# Designing a minibinder against an organic solvent tolerance-like domain

The target is an organic solvent tolerance-like N-terminal domain-containing protein from Gammaproteobacteria.

Target sequence: MKSWKQMFYRSFLLFLLFFLASKASSTEYEIQAEMVEIDTEKNFIKYLEKVTFNSNEISFKANELIVNQNNEQIDASGSPIELSFRENGEKINGQANKLQIIQNTLFLRDNVIIFRQGNEIKTQEVKIILKEND

Starting binder: EEEEDRFEVVLIVRKGGGVYRLRAYAKSSSEARELQRLFQKLAEAAKKGEKTPEEIREELRRLRFRLRLERQ

A model of the two together, with the target as the first chain:
């Protein structure tokens, strides 16, 4: 027979799940994937399989994405990563095999293609300063 | 397709020289996100030595998630 501690713990866990699901958060981005790994010895969250990333400034699809929990640096890879971002109200599409977000800066690397106003720009590396939200 | 467990969240706990994988499955991305956030909080408790992999599994088994605990 379960003790009073286990009854309290069940109620606490259900309550905690409710808070996690319903809490208003400062949601700068959302990440979805079919597999997520959390390792107690590593300060990374690893997203695997059909990864999507969405924020006000950028959206992309990748094969793998790692979030460093210490500094929230994001590293993603794909074959390719397909992305879109906004610049002065204009939606710009692109692709690259590697993507990194450090603070407010987006880096694209490895076979980068940017599509803008019907034009293609092909390069090996691009640096984009993400704009703050209005 | 519609009701499959398509999403998997894995908590990896290292204790006593063992590596334990707790796998939980979800049917939707919203469930998976909720499960991920719970696992992040449980990961902190495990890092502090407050919970074992077995204690975490026992606490979670009454929730509606399908679980599997493995030792490597």
């Amino acid at each position: 027979m379960k003790s009073w501690k286990q009854m309290f713990y069940r109620s606490f866990l259900l309550f905690l799940l409710f808070f996690l699901a319903s809490k208003a958060s400062s949601t700068e981005y959302e990440i979805q994937a079919e597999m997520v790994e959390i390792d107690t010895e590593k300060n990374f969250i690893k997203y695997l399989e059909k990864v999507t990333f969405n924020s006000n400034e950028i959206s992309f699809k990748a094969n793998e994405l790692i979030v460093n929990q210490n500094n929230e640096q994001i590293d993603a890879s794909g074959s390719p990563i397909e992305l879109s971002f906004r610049e002065n109200g204009e939606k710009i599409n692109g692709q690259a095999n590697k993507l990194q977000i450090i603070q407010n800066t987006l880096f694209l690397r490895d076979n980068v293609i940017i599509f803008r106003q019907g034009n293609e720009i092909k390069t090996q590396e691009v640096k984009i300063i993400l704009k703050e939200n209005d | 397709e519609e009701e499959e467990d398509r999403f998997e969240v894995v908590l990896i706990v290292r204790k006593g020289g063992g590596v334990y994988r707790l796998r939980a499955y979800a049917k939707s991305s919203s469930e998976a996100r909720e499960l991920q956030r719970l696992f992040q909080k449980l990961a902190e408790a495990a890092k502090k030595g407050e919970k074992t992999p077995e204690e975490i599994r026992e606490e979670l088994r009454r929730l509606r998630f399908r679980l599997r605990l493995e030792r490597q």

Every structure and binding outcome described here is a computational prediction, not a measurement.

## Design 1

What does R14P, in the binder's first strand, do to the starting design?

It is predicted to improve binding, and this design becomes the incumbent. R14 forms salt bridges with target D39 and E41 and a hydrogen bond to the backbone of T40, but sits near the like-charged K42. Proline keeps only the packing against E41. Elsewhere, binder I12 gains contact with target E37 and binder Q40 with target I38, while binder V13 loosens from target T40. Relief of repulsion and a more rigid backbone may outweigh the lost bonds.

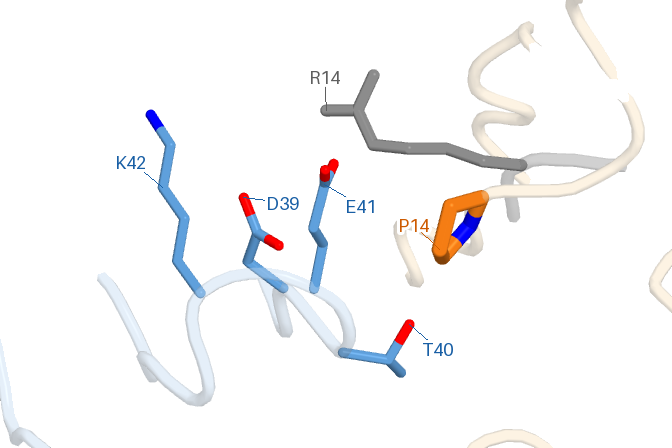
R14P near target D39, T40, E41 and K42, with the old side chain gray, the new one orange and target residues blue. These views use one predicted model apiece and draw its polar contacts as dashes; a bond that most other predictions lack is treated as absent in the text.

## Design 2

How does the same strand respond to E8D with V10T?

The pair is predicted to impair binding severely, leaving no reliable pose. In the incumbent, these positions hydrogen-bond backbone to backbone with target E34, V36 and I38, and their side chains rest on M35 and E37. Aspartate is a poor strand former and threonine is more polar than valine, so either could weaken the pairing.

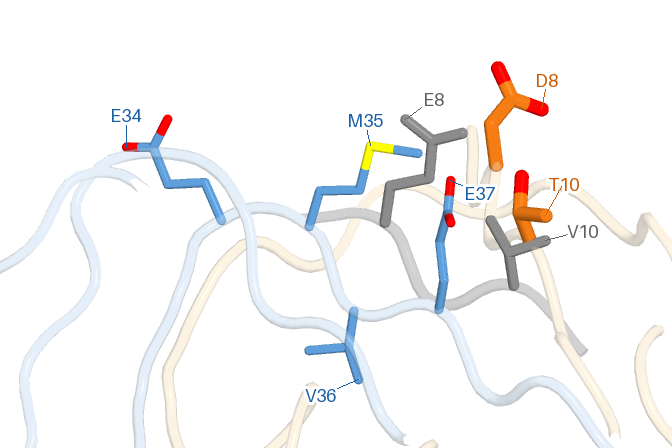
E8D and V10T overlaid on the incumbent's pose, beside target E34, M35, V36 and E37.

## Design 3

What follows from combining F7Y and L11Q in that strand?

The combination is predicted to be strongly deleterious. Binder F7 lies against target E34 and binder L11 against target I38, but the variant has no dependable placement. Putting a polar amide against isoleucine is a plausible cause, although this design cannot separate the swaps.

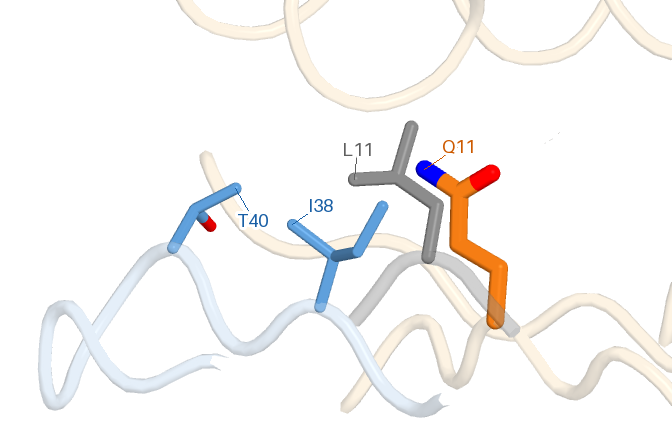
L11Q overlaid on the incumbent's pose, near target I38 and T40.

## Design 4

Does V10I, which adds one carbon, make a difference?

It is predicted to be neutral, so the incumbent stays. Isoleucine preserves valine's backbone bonds to target V36 and I38 and its contact with E37, and also reaches M35. Both residues are beta-branched and suit a strand, which may matter more than the extra contact.

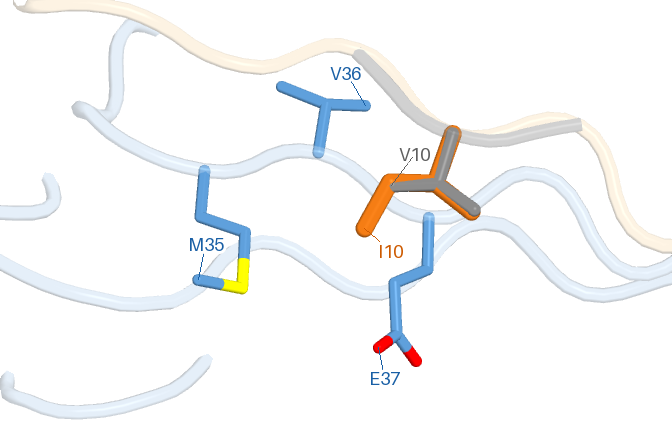
V10I beside target M35, V36 and E37, with the old binder overlaid on the new pose.

## Design 5

What happens when F7Y is paired with E8Q?

Together they are predicted to improve binding, and both enter the incumbent. Y7 keeps the contact with target E34 and adds A33. Q8 retains the backbone bonds to target E34 and V36 but loses contact with M35. Removing a negative charge near this acidic strand could help, though neither swap can be credited alone. Tyrosine's acceptability here points to L11Q as the likelier problem in design 3.

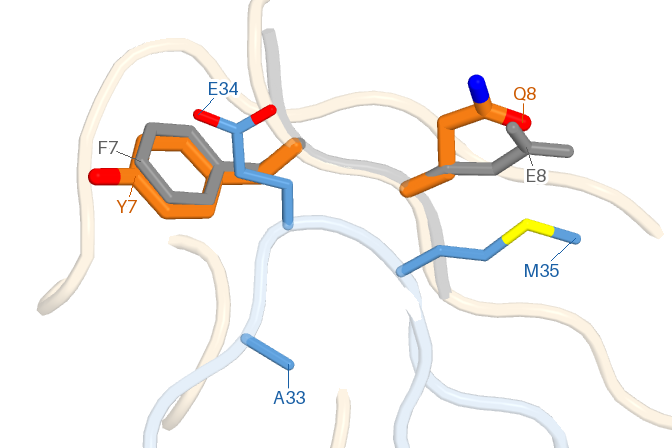
F7Y and E8Q beside target A33, E34 and M35.

## Design 6

What is the effect of K48R, in the binder's first helix?

The swap is predicted to leave binding about the same and is not kept. Neither side chain makes lasting contact with the target, and the positive charge is conserved.

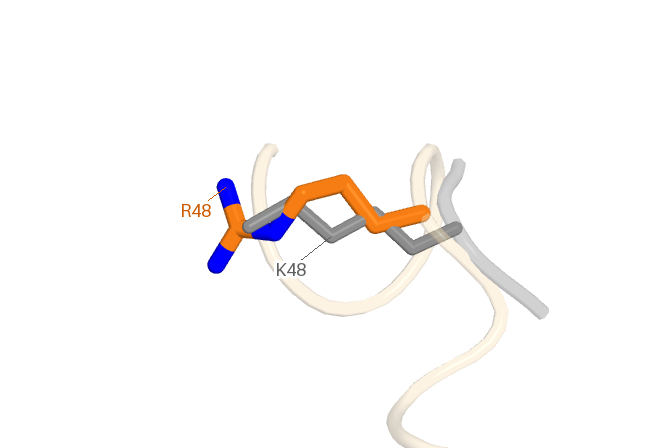
K48R, with no target residue close enough to be drawn.

## Design 7

How does Q36R, earlier in that helix, fare?

A large impairment of binding is predicted. Binder Q36 nestles against target V36 and Y47 and hydrogen-bonds to the tyrosine. Arginine loses that bond and only grazes target V36, I38, I45 and Y47, although binder F39 gains packing against I38. A long, charged side chain probably fits this largely nonpolar patch poorly.

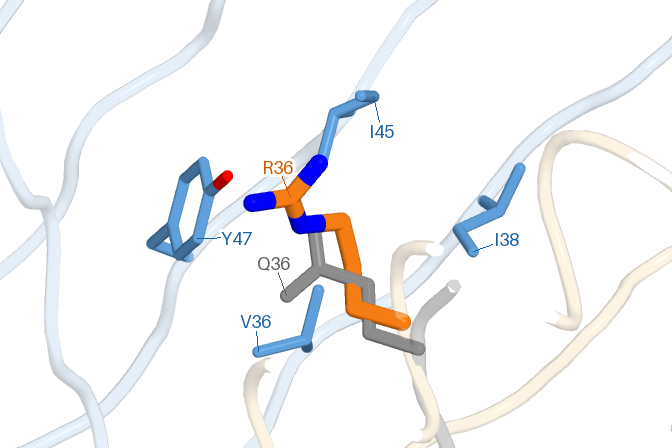
Q36R among target V36, I38, I45 and Y47.

## Design 8

What do Y7R and L11I do to the first strand?

They are predicted to be highly deleterious, and no convincing complex emerges. Arginine removes the ring lying against target A33 and E34, while isoleucine changes the shape presented to target I38. Either could be responsible. The chance to pair arginine with the acidic E34 does not rescue the design.

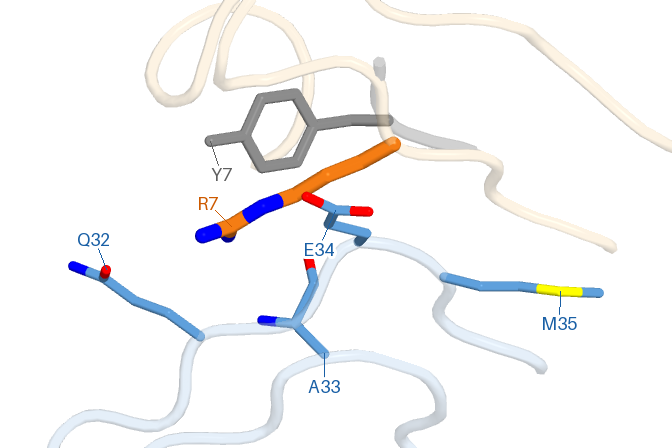
Y7R overlaid on the incumbent's pose, near target Q32, A33, E34 and M35.

## Design 9

What comes of F39M, in the first helix?

Methionine is predicted to be beneficial and joins the incumbent. Like phenylalanine, it only brushes target I38, so its own contacts do not explain the gain. Binder V9 now packs against target V36, suggesting that the more flexible side chain lets nearby residues settle.

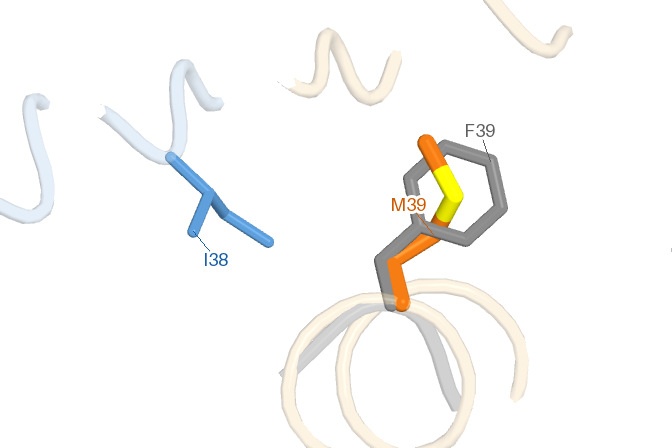
F39M near target I38, with the old binder overlaid on the new pose.

## Design 10

How do Q36N in the helix and R64L in a loop compare with the incumbent?

They are predicted to impair binding greatly, with no trustworthy pose. Binder R64 has no persistent target contact, whereas binder Q36 engages target V36 and Y47. Asparagine may be too short to reach them, but an effect of R64L on the binder's fold cannot be excluded.

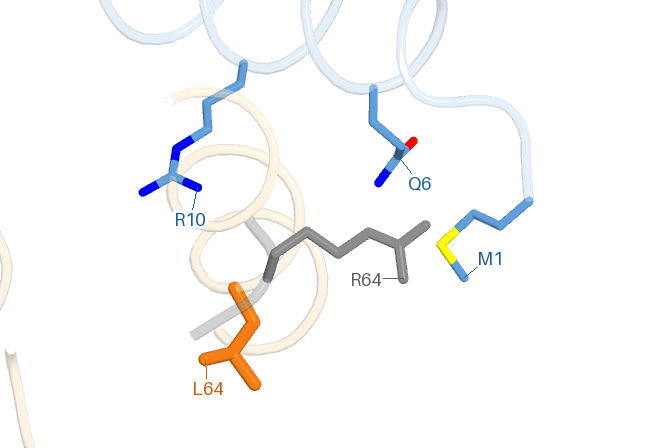
R64L overlaid on the incumbent's pose, with target M1, Q6 and R10.

## Design 11

What does a different ring, Y7H, do in the first strand?

It is predicted to be strongly deleterious. Tyrosine rests on target E34, whereas histidine holds no stable contact and the binder shifts position. This site seems to need the larger, less polar ring of phenylalanine or tyrosine.

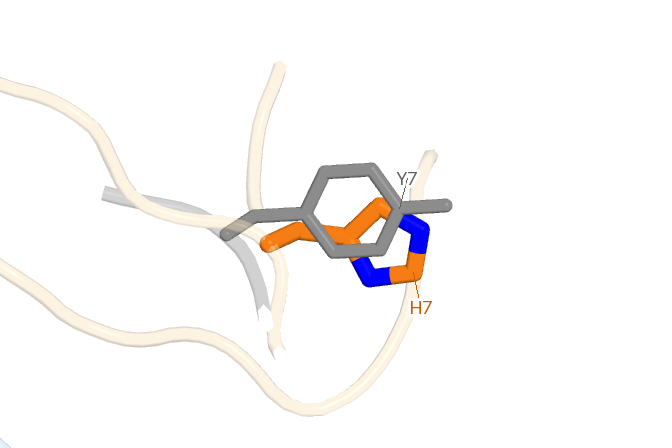
Y7H with the old binder overlaid on the new pose, and no target residue close enough to be drawn.

## Design 12

How does the helix respond to K47A?

The swap is predicted to impair binding. Binder K47 lies against target T40 and hydrogen-bonds to N43, and alanine does neither. New packing of binder V9 on target I38 and binder R33 on target E30 apparently fails to compensate.

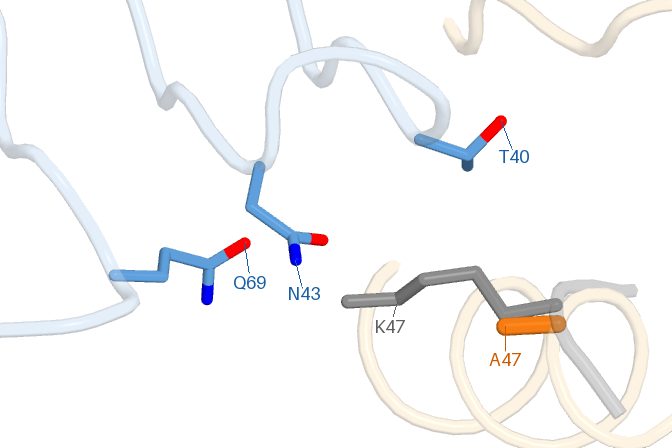
K47A near target T40, N43 and Q69.

## Design 13

What does V10I do now that the incumbent carries Y7, Q8 and M39?

The predicted effect is neutral, and valine stays. Isoleucine again adds target M35 while preserving the backbone bonds and the E37 contact, but binder V9 loses its packing against target V36. An added contact need not be a net gain.

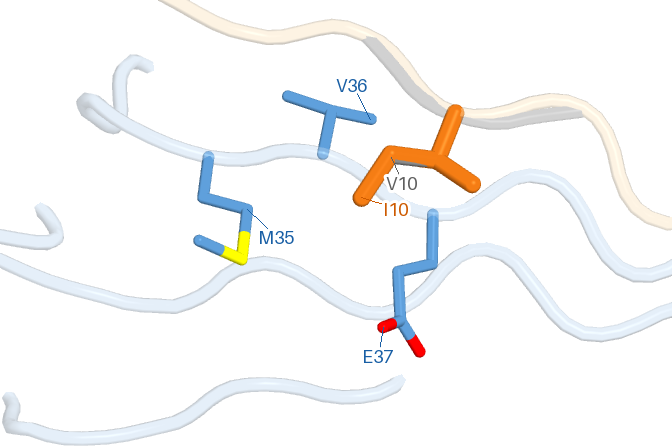
V10I beside target M35, V36 and E37.

## Design 14

What about the neighboring swap, V9K?

Lysine is predicted to impair binding sharply, and the binder finds no credible pose. V9 packs against target V36, so the swap probably forces a charge into a hydrophobic contact, despite the acidic residues nearby.

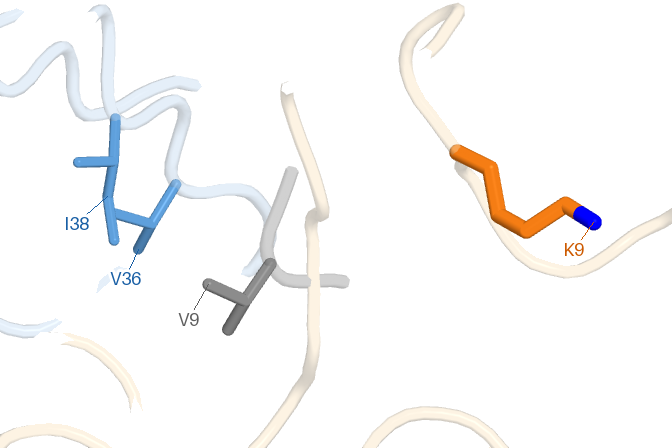
V9K overlaid on the incumbent's pose, near target V36 and I38.

## Design 15

How do R6K, in the loop before the first strand, and K47H, in the helix, perform together?

The pair is predicted to be highly deleterious. K6 keeps arginine's packing against target E34 and adds a salt bridge to it. H47, however, loses the bond to target N43 and scarcely reaches T40. Design 12 makes K47H the likelier cause, though it is not tested alone.

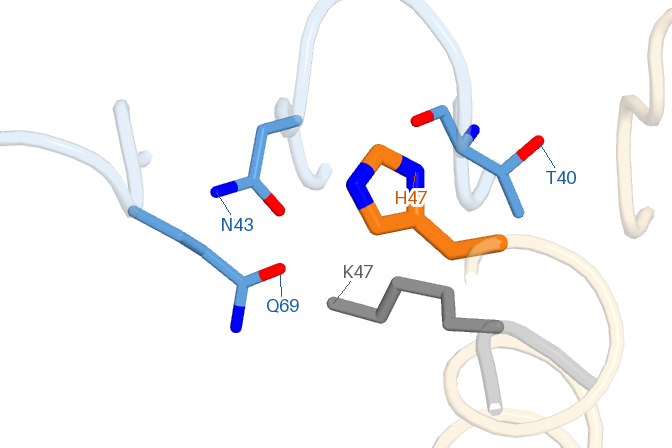
K47H near target T40, N43 and Q69.

## Design 16

What is the result of I12H, in the first strand?

Predicted binding is greatly impaired. I12 packs against target E37 and D39 and forms backbone bonds with I38 and T40. Histidine keeps the I38 bond and D39 contact and adds a hydrogen bond to D39, but loses E37 and T40. Binder K47 trades packing on target T40 for a bond to its backbone, and binder R33 gains packing on target E30. Losing a beta-branched residue may fray the strand pairing.

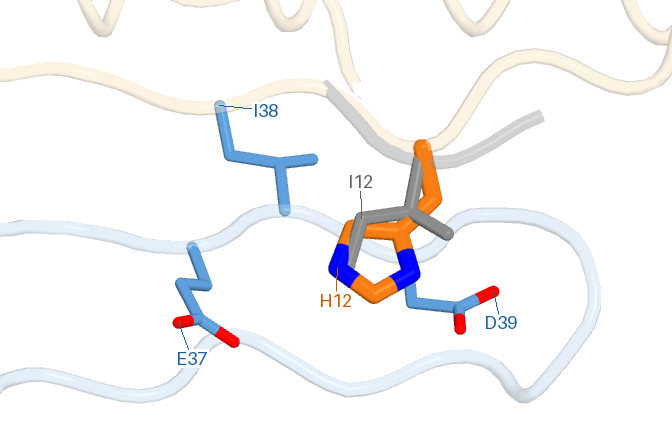
I12H beside target E37, I38 and D39.

## Design 17

What does V13Q, one position along, do?

It is predicted to be severely deleterious, with no reliable placement of the binder. V13 makes only glancing contact with target T40, so the interface contacts do not explain the loss. Valine may instead support the strand or the binder's core.

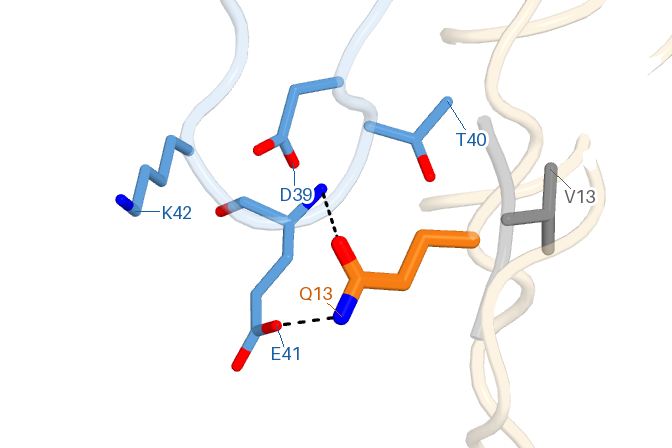
V13Q overlaid on the incumbent's pose, near target D39, T40, E41 and K42.

## The resulting binder

Design 9 is the best overall, carrying F7Y, E8Q, R14P and F39M. It is predicted to improve binding greatly over the start, and its interface is modelled with confidence.

Final sequence: EEEEDRYQVVLIVPKGGGVYRLRAYAKSSSEARELQRLMQKLAEAAKKGEKTPEEIREELRRLRFRLRLERQ

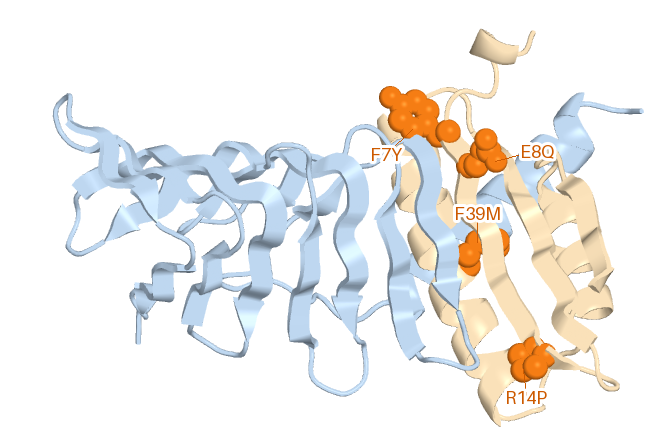
The final complex, with the target pale blue, the binder pale orange and side chains that differ from the start as orange spheres.

## What this target wants

The predictions favor a binder strand that pairs with target E34 through T40, using the backbones of binder positions 8, 10 and 12. Along it, they favor phenylalanine or tyrosine at 7, valine at 9 and 13, valine or isoleucine at 10, leucine at 11, isoleucine at 12 and proline at 14. Glutamine at 8 is favored in combination with Y7.

On the binder's helix, they favor Q36 against target V36 and Y47, methionine at 39, and K47 reaching target T40 and N43. Binder Q40 also packs against target I38 and I45, and binder R21 and R33 form salt bridges with target E37 and E30, but none of these three is varied.

The predictions disfavor charged or polar replacements for the strand's hydrophobic residues, histidine at 7, arginine at 36 and shortening K47. Although the target strand is acidic, preserving backbone pairing and close nonpolar packing appears to matter more than adding salt bridges.